Variants of a minibinder against the 2-O-methyltransferase NoeI

The target was the 2-O-methyltransferase NoeI from Fundidesulfovibrio.

Target sequence: MRTIPWTVHRHTPPLERLARLIPCARFVVDGGAHKGRTVERFLDAWPTARVLAYEPQPRLARKLAKRFAHNESVQVRQAALGSATGRLELNVLERPTCSSLLCPSGIREKHVGKSLELTERVEVDIVRLDAETADAPDILKLDLQGYELEALRGAQLLLPRVAAVLCEVSFTPLYQGQPLAWDLADWMATQGFRLEALYDPWTCPDGSMPSADALFLHD

Starting binder sequence: MTDSEALRAAVPIMRLITRVLNDARSEEELAAAAAALEEVFASLGLSVRFTPDGDDVEISATPSAFALMAAATDEEIDERERRARAELRR

Predicted structure:
């Protein structure tokens, strides 16, 4: 019986892997751009690519738009990706990178060892990627703090032409009602994607792994 | 094995790897820790290989071995860690 190799990349950045797999990417979507660090890494990896960046928080989106104002290849949208057009409340936490359309479960606070308090709720626009662009990105990156499956459903018409999805997955519900890694993998398989590997696992001192980045490639 | 089944196995595998391999401070210590884990699984009749590659670890196993690892209880994980550490002390 033949063994099946399976890889968890503890320290190798997933964008280095993607640059080798897709050296000529021309269009990239960042579905949770926050402060724009990932947008910069995309431009470093693919200097001639067009980047469409989504950030629902008004202040962060304005800062992103200003930061990239002189780069015509970067377009910033003040919206969250989801499965339906509309408006929802974003739960803004003391650590803004943990802000989510879903309610925190308290599990992240257990691992961090301190409270991550809600500071405000902000009404934000939700858009479907299918309605935003007729051109499919070569790479779709999602870090939506629990809203990844909704964003993927909103891109379903584009997915047949997407080469790679880089998506944060959770192995425990960090947010109430959050689909888990295996739920996303089952859905992605129906869309013709296979898991390539895991990257950047969050490993806790007790040996648990609450989340990692998953790279899905078209089969 | 489906990707969903592989991801379910990833959690207990990474828990065991973190508890046993993260103490290694050299390539030699890492290789010894990997061999100790393989010996523990071999004693259970399971063919599992842990191949360190710099900062990465490749895990090679049969689908049935992955399924058994995914089903492991916390007590079973603790016992496998204790046995691997005892093997390293030889």
């Amino acid at each position: 019986m033949r063994t099946i190799p399976w890889t968890v990349h503890r320290h190798t950045p997933p964008l280095e892997r993607l640059a080798r797999l897709i050296p000529c990417a021309r269009f990239v979507v960042d579905g949770g751009a926050h402060k724009g660090r990932t947008v910069e890494r995309f431009l470093d990896a693919w200097p001639t690519a067009r980047v469409l960046a989504y950030e629902p928080q008004p202040r962060l989106a304005r800062k992103l738009a200003k930061r990239f104002a002189h780069n015509e290849s970067v377009q910033v949208r003040q919206a969250a990706l989801g499965s339906a057009t509309g408006r929802l409340e974003l739960n803004v936490l003391e650590r803004p990178t943990c802000s989510s359309l879903l309610c925190p479960s308290g599990i992240r606070e257990k691992h961090v060892g301190k409270s991550l308090e809600l500071t405000e709720r902000v009404e934000v626009d939700i858009v479907r990627l299918d309605a935003e662009t007729a051109d499919a990105p070569d790479i779709l990156k999602l870090d939506l703090q629990g809203y990844e499956l909704e964003a993927l459903r909103g891109a379903q018409l584009l997915l047949p032409r997407v080469a790679a999805v880089l998506c944060e997955v959770s192995f425990t519900p960090l947010y109430q009602g959050q689909p888990l890694a295996w739920d996303l993998a089952d859905w992605m398989a129906t869309q013709g994607f296979r898991l390539e590997a895991l990257y950047d696992p969050w490993t806790c001192p007790d040996g648990s792994m609450p989340s990692a980045d998953a790279l899905f490639l078209h089969d | 094995m489906t990707d969903s089944e592989a991801l379910r196995a990833a959690v207990p595998i990474m828990r065991l790897i973190t508890r046993v391999l993260n103490d290694a401070r050299s390539e030699e210590e890492l290789a010894a820790a990997a061999a100790a884990l393989e010996e523990v699984f071999a004693s259970l009749g399971l063919s599992v290989r842990f191949t360190p590659d710099g900062d990465d670890v490749e895990i090679s196993a049969t689908p049935s071995a992955f399924a058994l690892m995914a089903a492991a209880t916390d007590e079973e994980i603790d016992e496998r860690e204790r046995r691997a550490r005892a093997e390293l002390r030889r």

All structures and binding outcomes described here were predicted by computation, and none was measured in an assay.

Step 1. The predicted affinity conferred by editing binder Asp3 to Tyr and Leu7 to Trp trailed far behind that of the starting design, which remained the working design. Both sat in the first helix, where Asp3 had formed a salt bridge with target Arg194 and Leu7 had nestled among target Trp6, Phe171, Ala181, Trp182, Leu195 and Leu198. The variant could not be placed reliably, perhaps because of lost charge, excess bulk or both.

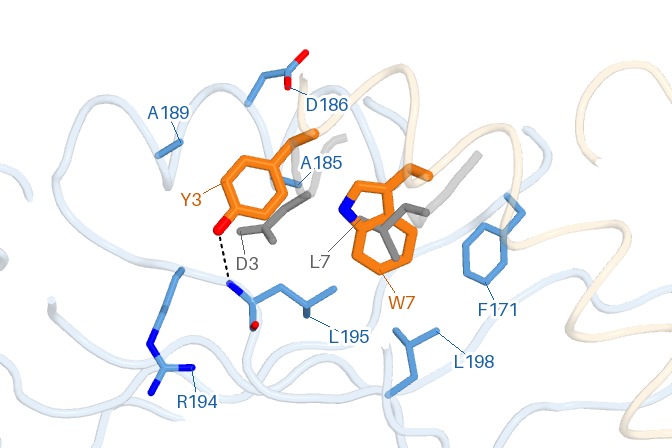
Asp3 to Tyr and Leu7 to Trp near target Phe171, Arg194 and Leu195, with old side chains gray, new ones orange and target residues blue. Each close-up shows one of several predicted models, with close polar atoms joined by dashes; some don't hold up in repeat predictions, and the text doesn't count them.

Step 2. For predicted binding, editing Asp3 to Arg and Ala6 to Arg was harmful, and the pair was dropped. Binder Ala6 had only grazed target Trp6, and no dependable complex emerged to show new contacts. Repulsion between binder Arg3 and target Arg194 was one plausible cause.

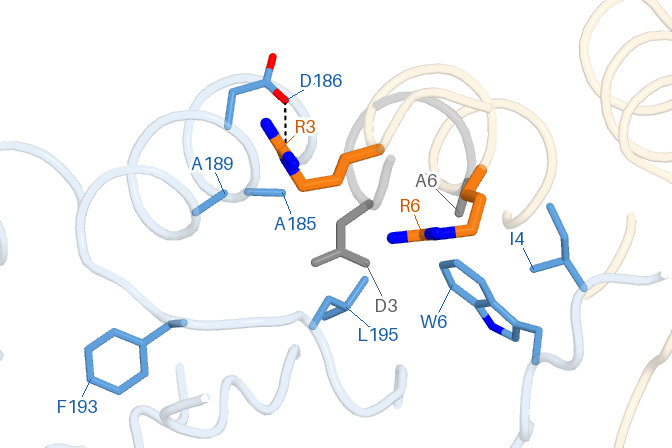
Asp3 to Arg and Ala6 to Arg, with target Ile4, Trp6, Asp186 and Leu195.

Step 3. In silico, Arg19 to Lys left affinity about the same and was not adopted. Farther along the first helix, the arginine had rested against target Gly207, whereas lysine only brushed target Asp206. That packing apparently mattered little, at least with the positive charge preserved.

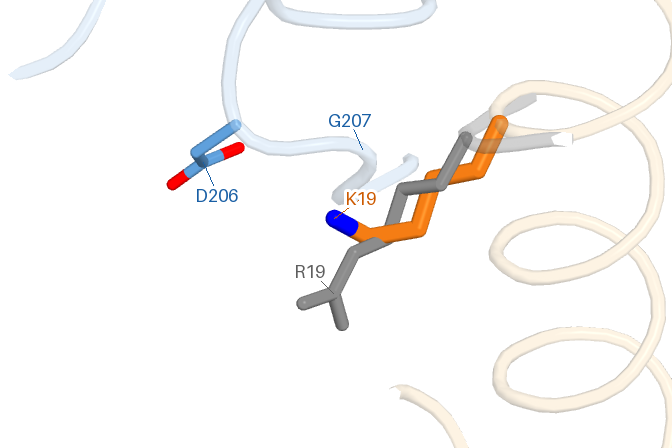
Arg19 to Lys beside target Asp206 and Gly207.

Step 4. The variant with Glu58 to Leu and Phe66 to Tyr was expected to bind more strongly, and became the working design. In the third helix, Tyr66 kept phenylalanine's contact with target Ile4, hydrogen-bonded to that residue's backbone, and added packing and a hydrogen bond with target Trp6. In the second strand, Leu58 traded packing against target Pro5 for glancing contacts. The new hydroxyl seemed the likelier contributor, though this step did not separate the edits.

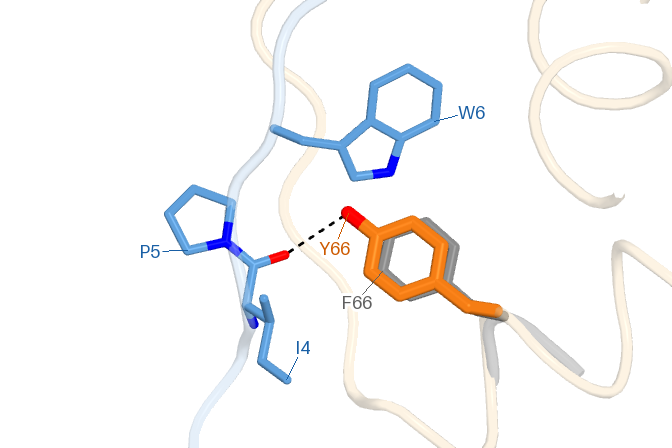
Phe66 to Tyr beside target Ile4, Pro5 and Trp6.

Step 5. Upon editing Ala6 to Leu, the modelled complex formed far more readily, and the edit was carried forward. Leucine lay against target Trp6, which alanine had scarcely reached. Covering the indole ring with a larger nonpolar group probably explained the gain, which came although binder Asp56 lost a hydrogen bond to the backbone of target Arg10.

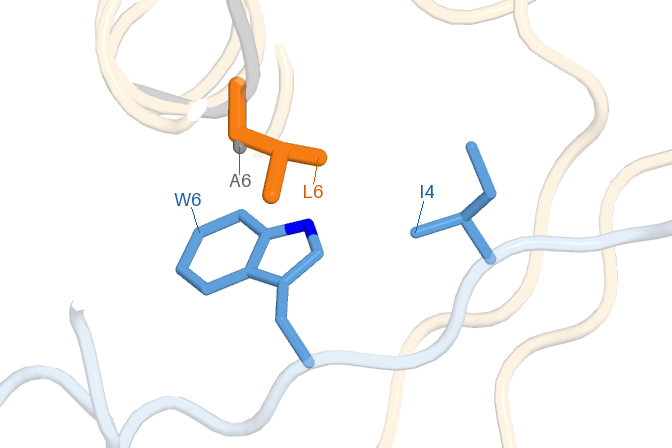
Ala6 to Leu beside target Ile4 and Trp6.

Step 6. The prediction for Leu6 to Met with Thr62 to Ala was impaired binding, so neither was kept. Binder Met6 still met target Trp6, and the loop residue Ala62 still met target Met1. Elsewhere, binder Val57 lost its backbone hydrogen bond with target Val8 while Asp56 regained its bond to target Arg10. The contacts did not single out either edit.

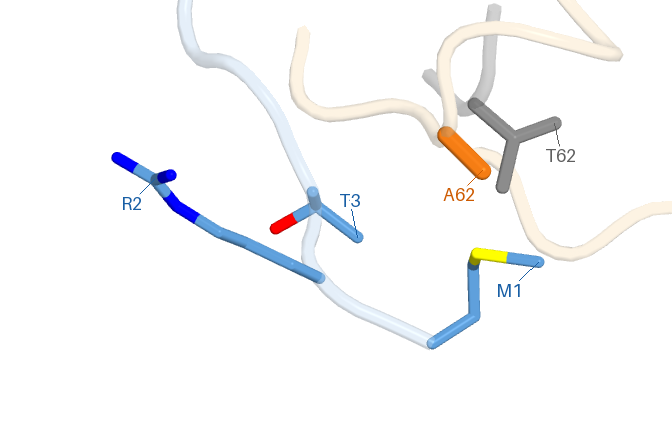
Thr62 to Ala beside target Met1, Arg2 and Thr3.

Step 7. The computed affinity conferred by Ala61 to Gly fell far below that of the working design. Alanine, in the second strand, had shared a backbone hydrogen bond with target Ile4. Glycine merely skimmed target Met1 and Arg2, and binder Pro63 lost its packing against target Ile4. Glycine's flexibility may have loosened this end of the strand.

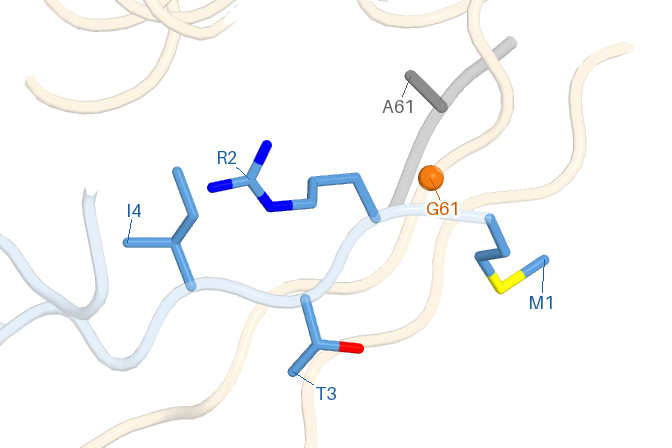
Ala61 to Gly alongside target Met1 through Ile4.

Step 8. For modelled binding, Asp3 to Glu with Ala61 to Gly was very harmful. Binder Glu3 kept the hydrogen bond to the backbone of target Leu195 but lost the salt bridge with target Arg194. Gly61 retained its pairing with target Ile4 this time, yet it had been so costly alone that the glutamate's share could not be judged.

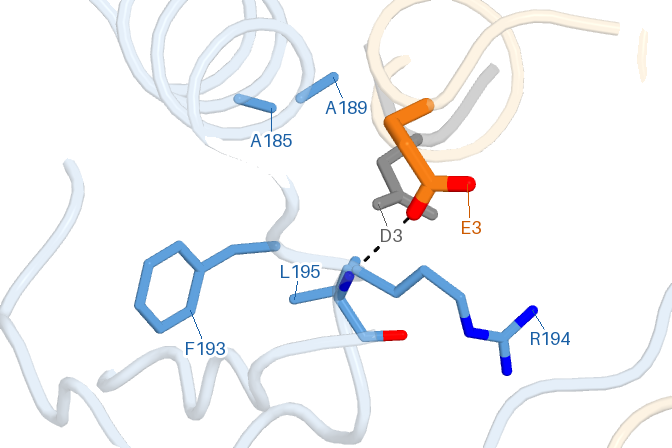
Asp3 to Glu near target Phe193, Arg194 and Leu195.

Step 9. In silico, Tyr66 to Leu lowered affinity sharply. Tyrosine had packed against and hydrogen-bonded to target Ile4 and Trp6, while leucine made no lasting contact. The position evidently needed more than hydrophobicity, most likely the reach of the ring together with its hydroxyl.

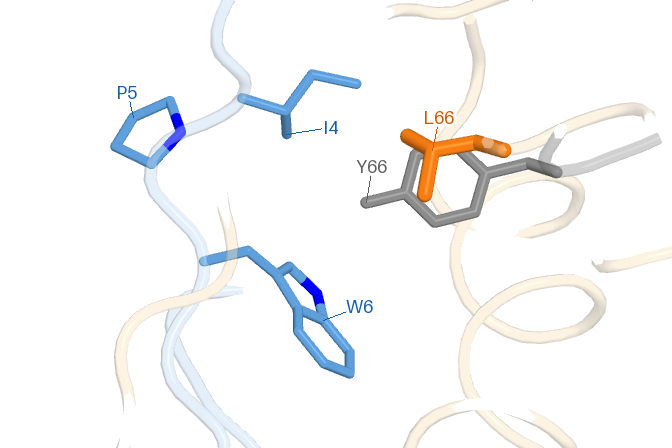
Tyr66 to Leu beside target Ile4, Pro5 and Trp6.

Step 10. The variant with Met14 to Tyr and Val57 to Tyr was expected to bind on par with the working design, and was set aside. In the first helix, Tyr14 kept methionine's contacts with target Val8 and Met209, added target Arg10 and Pro201, and hydrogen-bonded to target Thr203. In the strand, Tyr57 lost valine's backbone pairing with target Val8. Gains and losses may have cancelled.

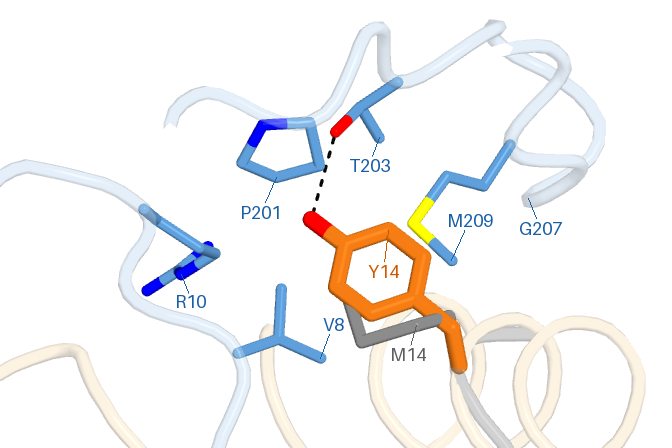
Met14 to Tyr among target Val8, Arg10, Pro201, Thr203 and Met209.

Step 11. Upon editing Arg8 to Pro and Ala34 to Tyr, the complex was predicted to form more readily, and both entered the working design. Like arginine, Pro8 leaned on target Trp182, while Tyr34 in the second helix stayed off the interface. Neighbouring contacts shifted: binder Val11 gained target Met209, and binder Leu7 lost target Phe171. Proline may have reseated the first helix, but neither edit was tested alone.

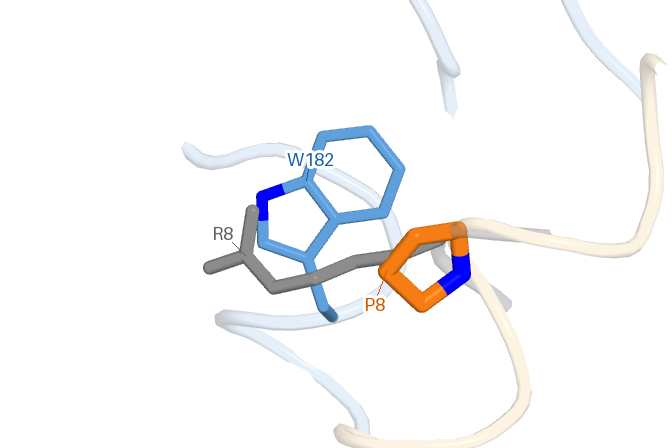
Arg8 to Pro beside target Trp182.

Step 12. The prediction for Asp3 to Trp with Pro8 to Val was severely impaired binding. Binder Val8 still touched target Trp182. Binder Trp3 lay against target Arg194 and Leu195 without aspartate's salt bridge or hydrogen bond, and the binder shifted on the target. Nonpolar contact seemed a poor substitute for those polar links, though removing the proline may also have mattered.

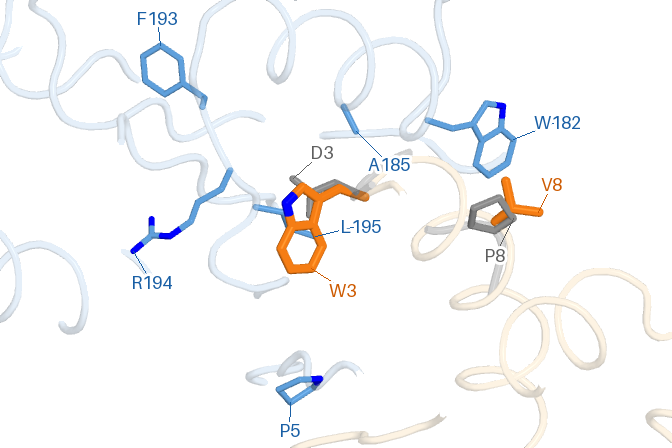
Asp3 to Trp and Pro8 to Val, with target Trp182, Arg194 and Leu195.

Step 13. The predicted affinity conferred by Met1 to Arg and Ser4 to Thr trailed that of the working design by a wide margin. Binder Met1 had touched target Ile4, and Ser4 had fitted against target Trp182 and Asp186. The variant had no trustworthy placement, so a charge beside isoleucine and crowding by threonine's methyl group remained conjectures.

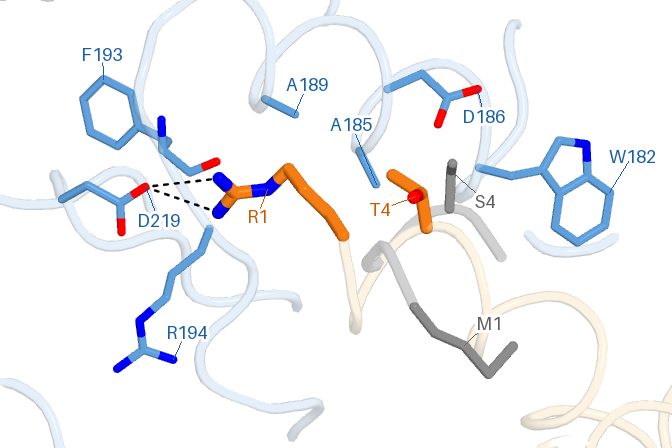
Met1 to Arg and Ser4 to Thr, with target Trp182, Asp186 and Arg194.

Step 14. For computed binding, Val11 to Met with Ser47 to Leu was highly detrimental. Binder Met11 kept valine's partners, target Phe171 and Met209, and the loop residue Leu47 newly reached target Thr3. Binder Met14, Asp55 and Asp56 lost contacts along the target loop from His9 to His11, while other contacts appeared. These exchanges did not clearly explain so large a drop.

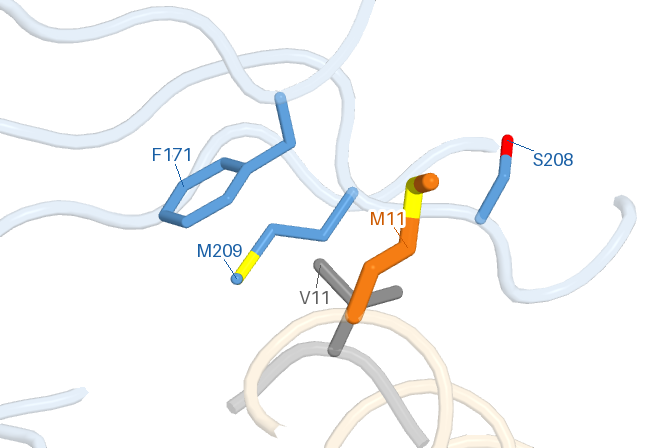
Val11 to Met near target Phe171, Ser208 and Met209.

Step 15. In silico, Arg15 to Leu greatly lowered affinity. From the first helix, arginine had lain against target Gly207 and hydrogen-bonded to its backbone. A leucine side chain cannot donate such a bond, which may be why the variant found no convincing position on the target.

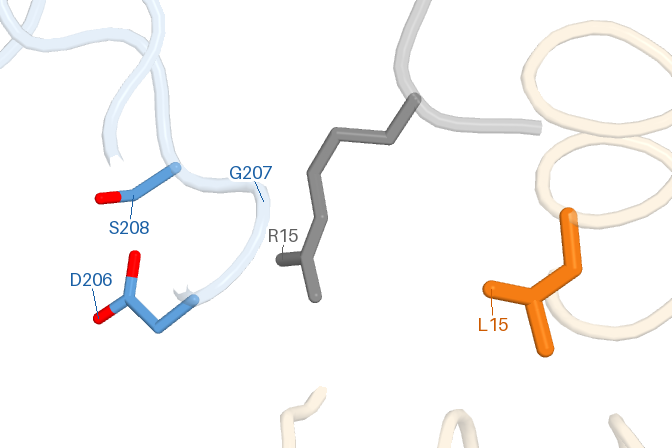
Arg15 to Leu, laid onto the earlier design's pose, near target Asp206, Gly207 and Ser208.

Step 16. The Leu7 to Pro variant was expected to bind far more weakly than the working design. Leucine had occupied the hydrophobic patch of target Ala181, Trp182, Leu195 and Leu198, and the variant gave no reliable complex. Proline probably covered too little of the patch, and next to binder Pro8 it may also have distorted the helix.

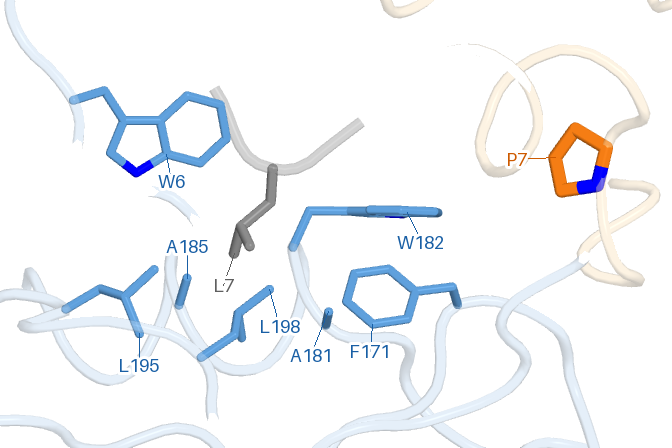
Leu7 to Pro, laid onto the earlier design's pose, among target Ala181, Trp182, Leu195 and Leu198.

Step 17. Upon editing Leu58 to Tyr and Thr62 to Arg, the modelled complex formed less readily. Binder Tyr58 moved from target Pro5 and Trp6 to Thr7, and Arg62 only grazed the target's first three residues, where threonine had rested on Met1. Binder Asp3 also lost its salt bridge with target Arg194, suggesting a disturbance that spread beyond the strand.

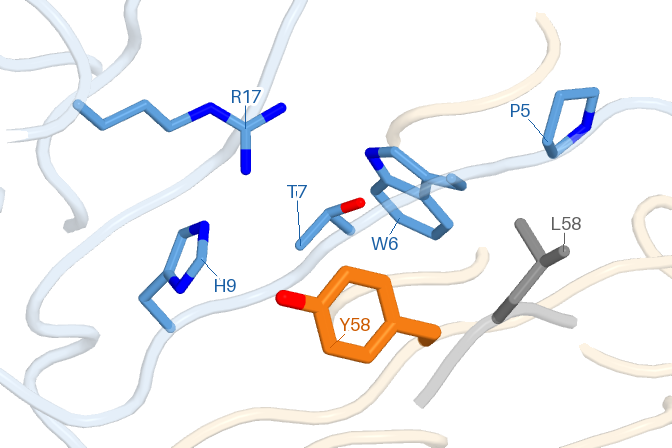
Leu58 to Tyr near target Pro5, Trp6 and Thr7.

Step 18. The prediction for Ser4 to Leu was greatly impaired binding. Serine had sat close against target Trp182 and Asp186, and the variant's placement was uncertain. Together with the threonine variant, this suggested little room for a larger side chain between the binder and target helices.

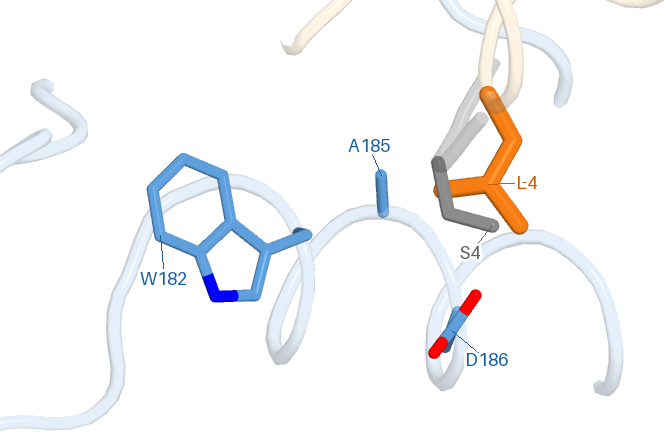
Ser4 to Leu near target Trp182, Ala185 and Asp186.

The best design overall was the working design from step 11, predicted to bind far better than the start and modelled with a confident interface. It carried Ala6 to Leu, Arg8 to Pro, Ala34 to Tyr, Glu58 to Leu and Phe66 to Tyr.

Final binder sequence: MTDSELLPAAVPIMRLITRVLNDARSEEELAAAYAALEEVFASLGLSVRFTPDGDDVLISATPSAYALMAAATDEEIDERERRARAELRR

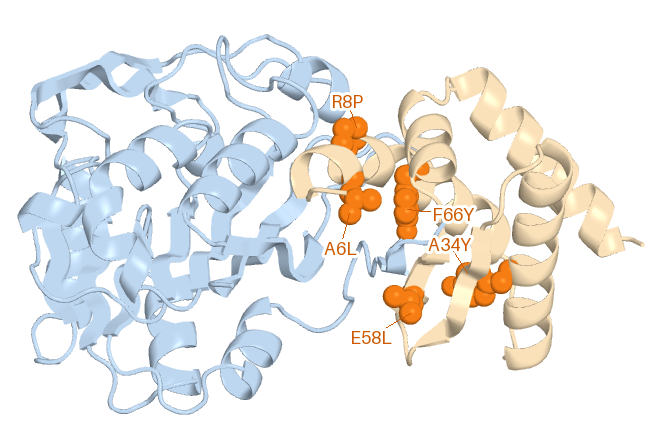
The whole final complex, with the target pale blue, the binder pale orange and side chains that differ from the start as orange spheres.

The predictions favored a binder that held the target's N-terminal strand by both backbone and side chains. Binder Ile59 and Ala61 paired with the backbone of target Trp6 and Ile4, nonpolar Leu6 covered target Trp6, and Tyr66 supplied an aromatic ring with a hydrogen-bonding tip. Along the binder's first helix, they favored aspartate at 3 facing target Arg194, a small serine at 4, leucine at 7 in the hydrophobic patch, and a hydrogen-bond donor such as arginine at 15 for target Gly207. The evidence for Asp3, like that for Pro8 and a compact Val11, came only from paired edits.

The predictions disfavored glycine at binder position 61, proline at 7, and leucine at 4, 15 or 66. Added nonpolar bulk was predicted to help beside target Trp6, at position 6, but not where it displaced a polar side chain at 4 or 15.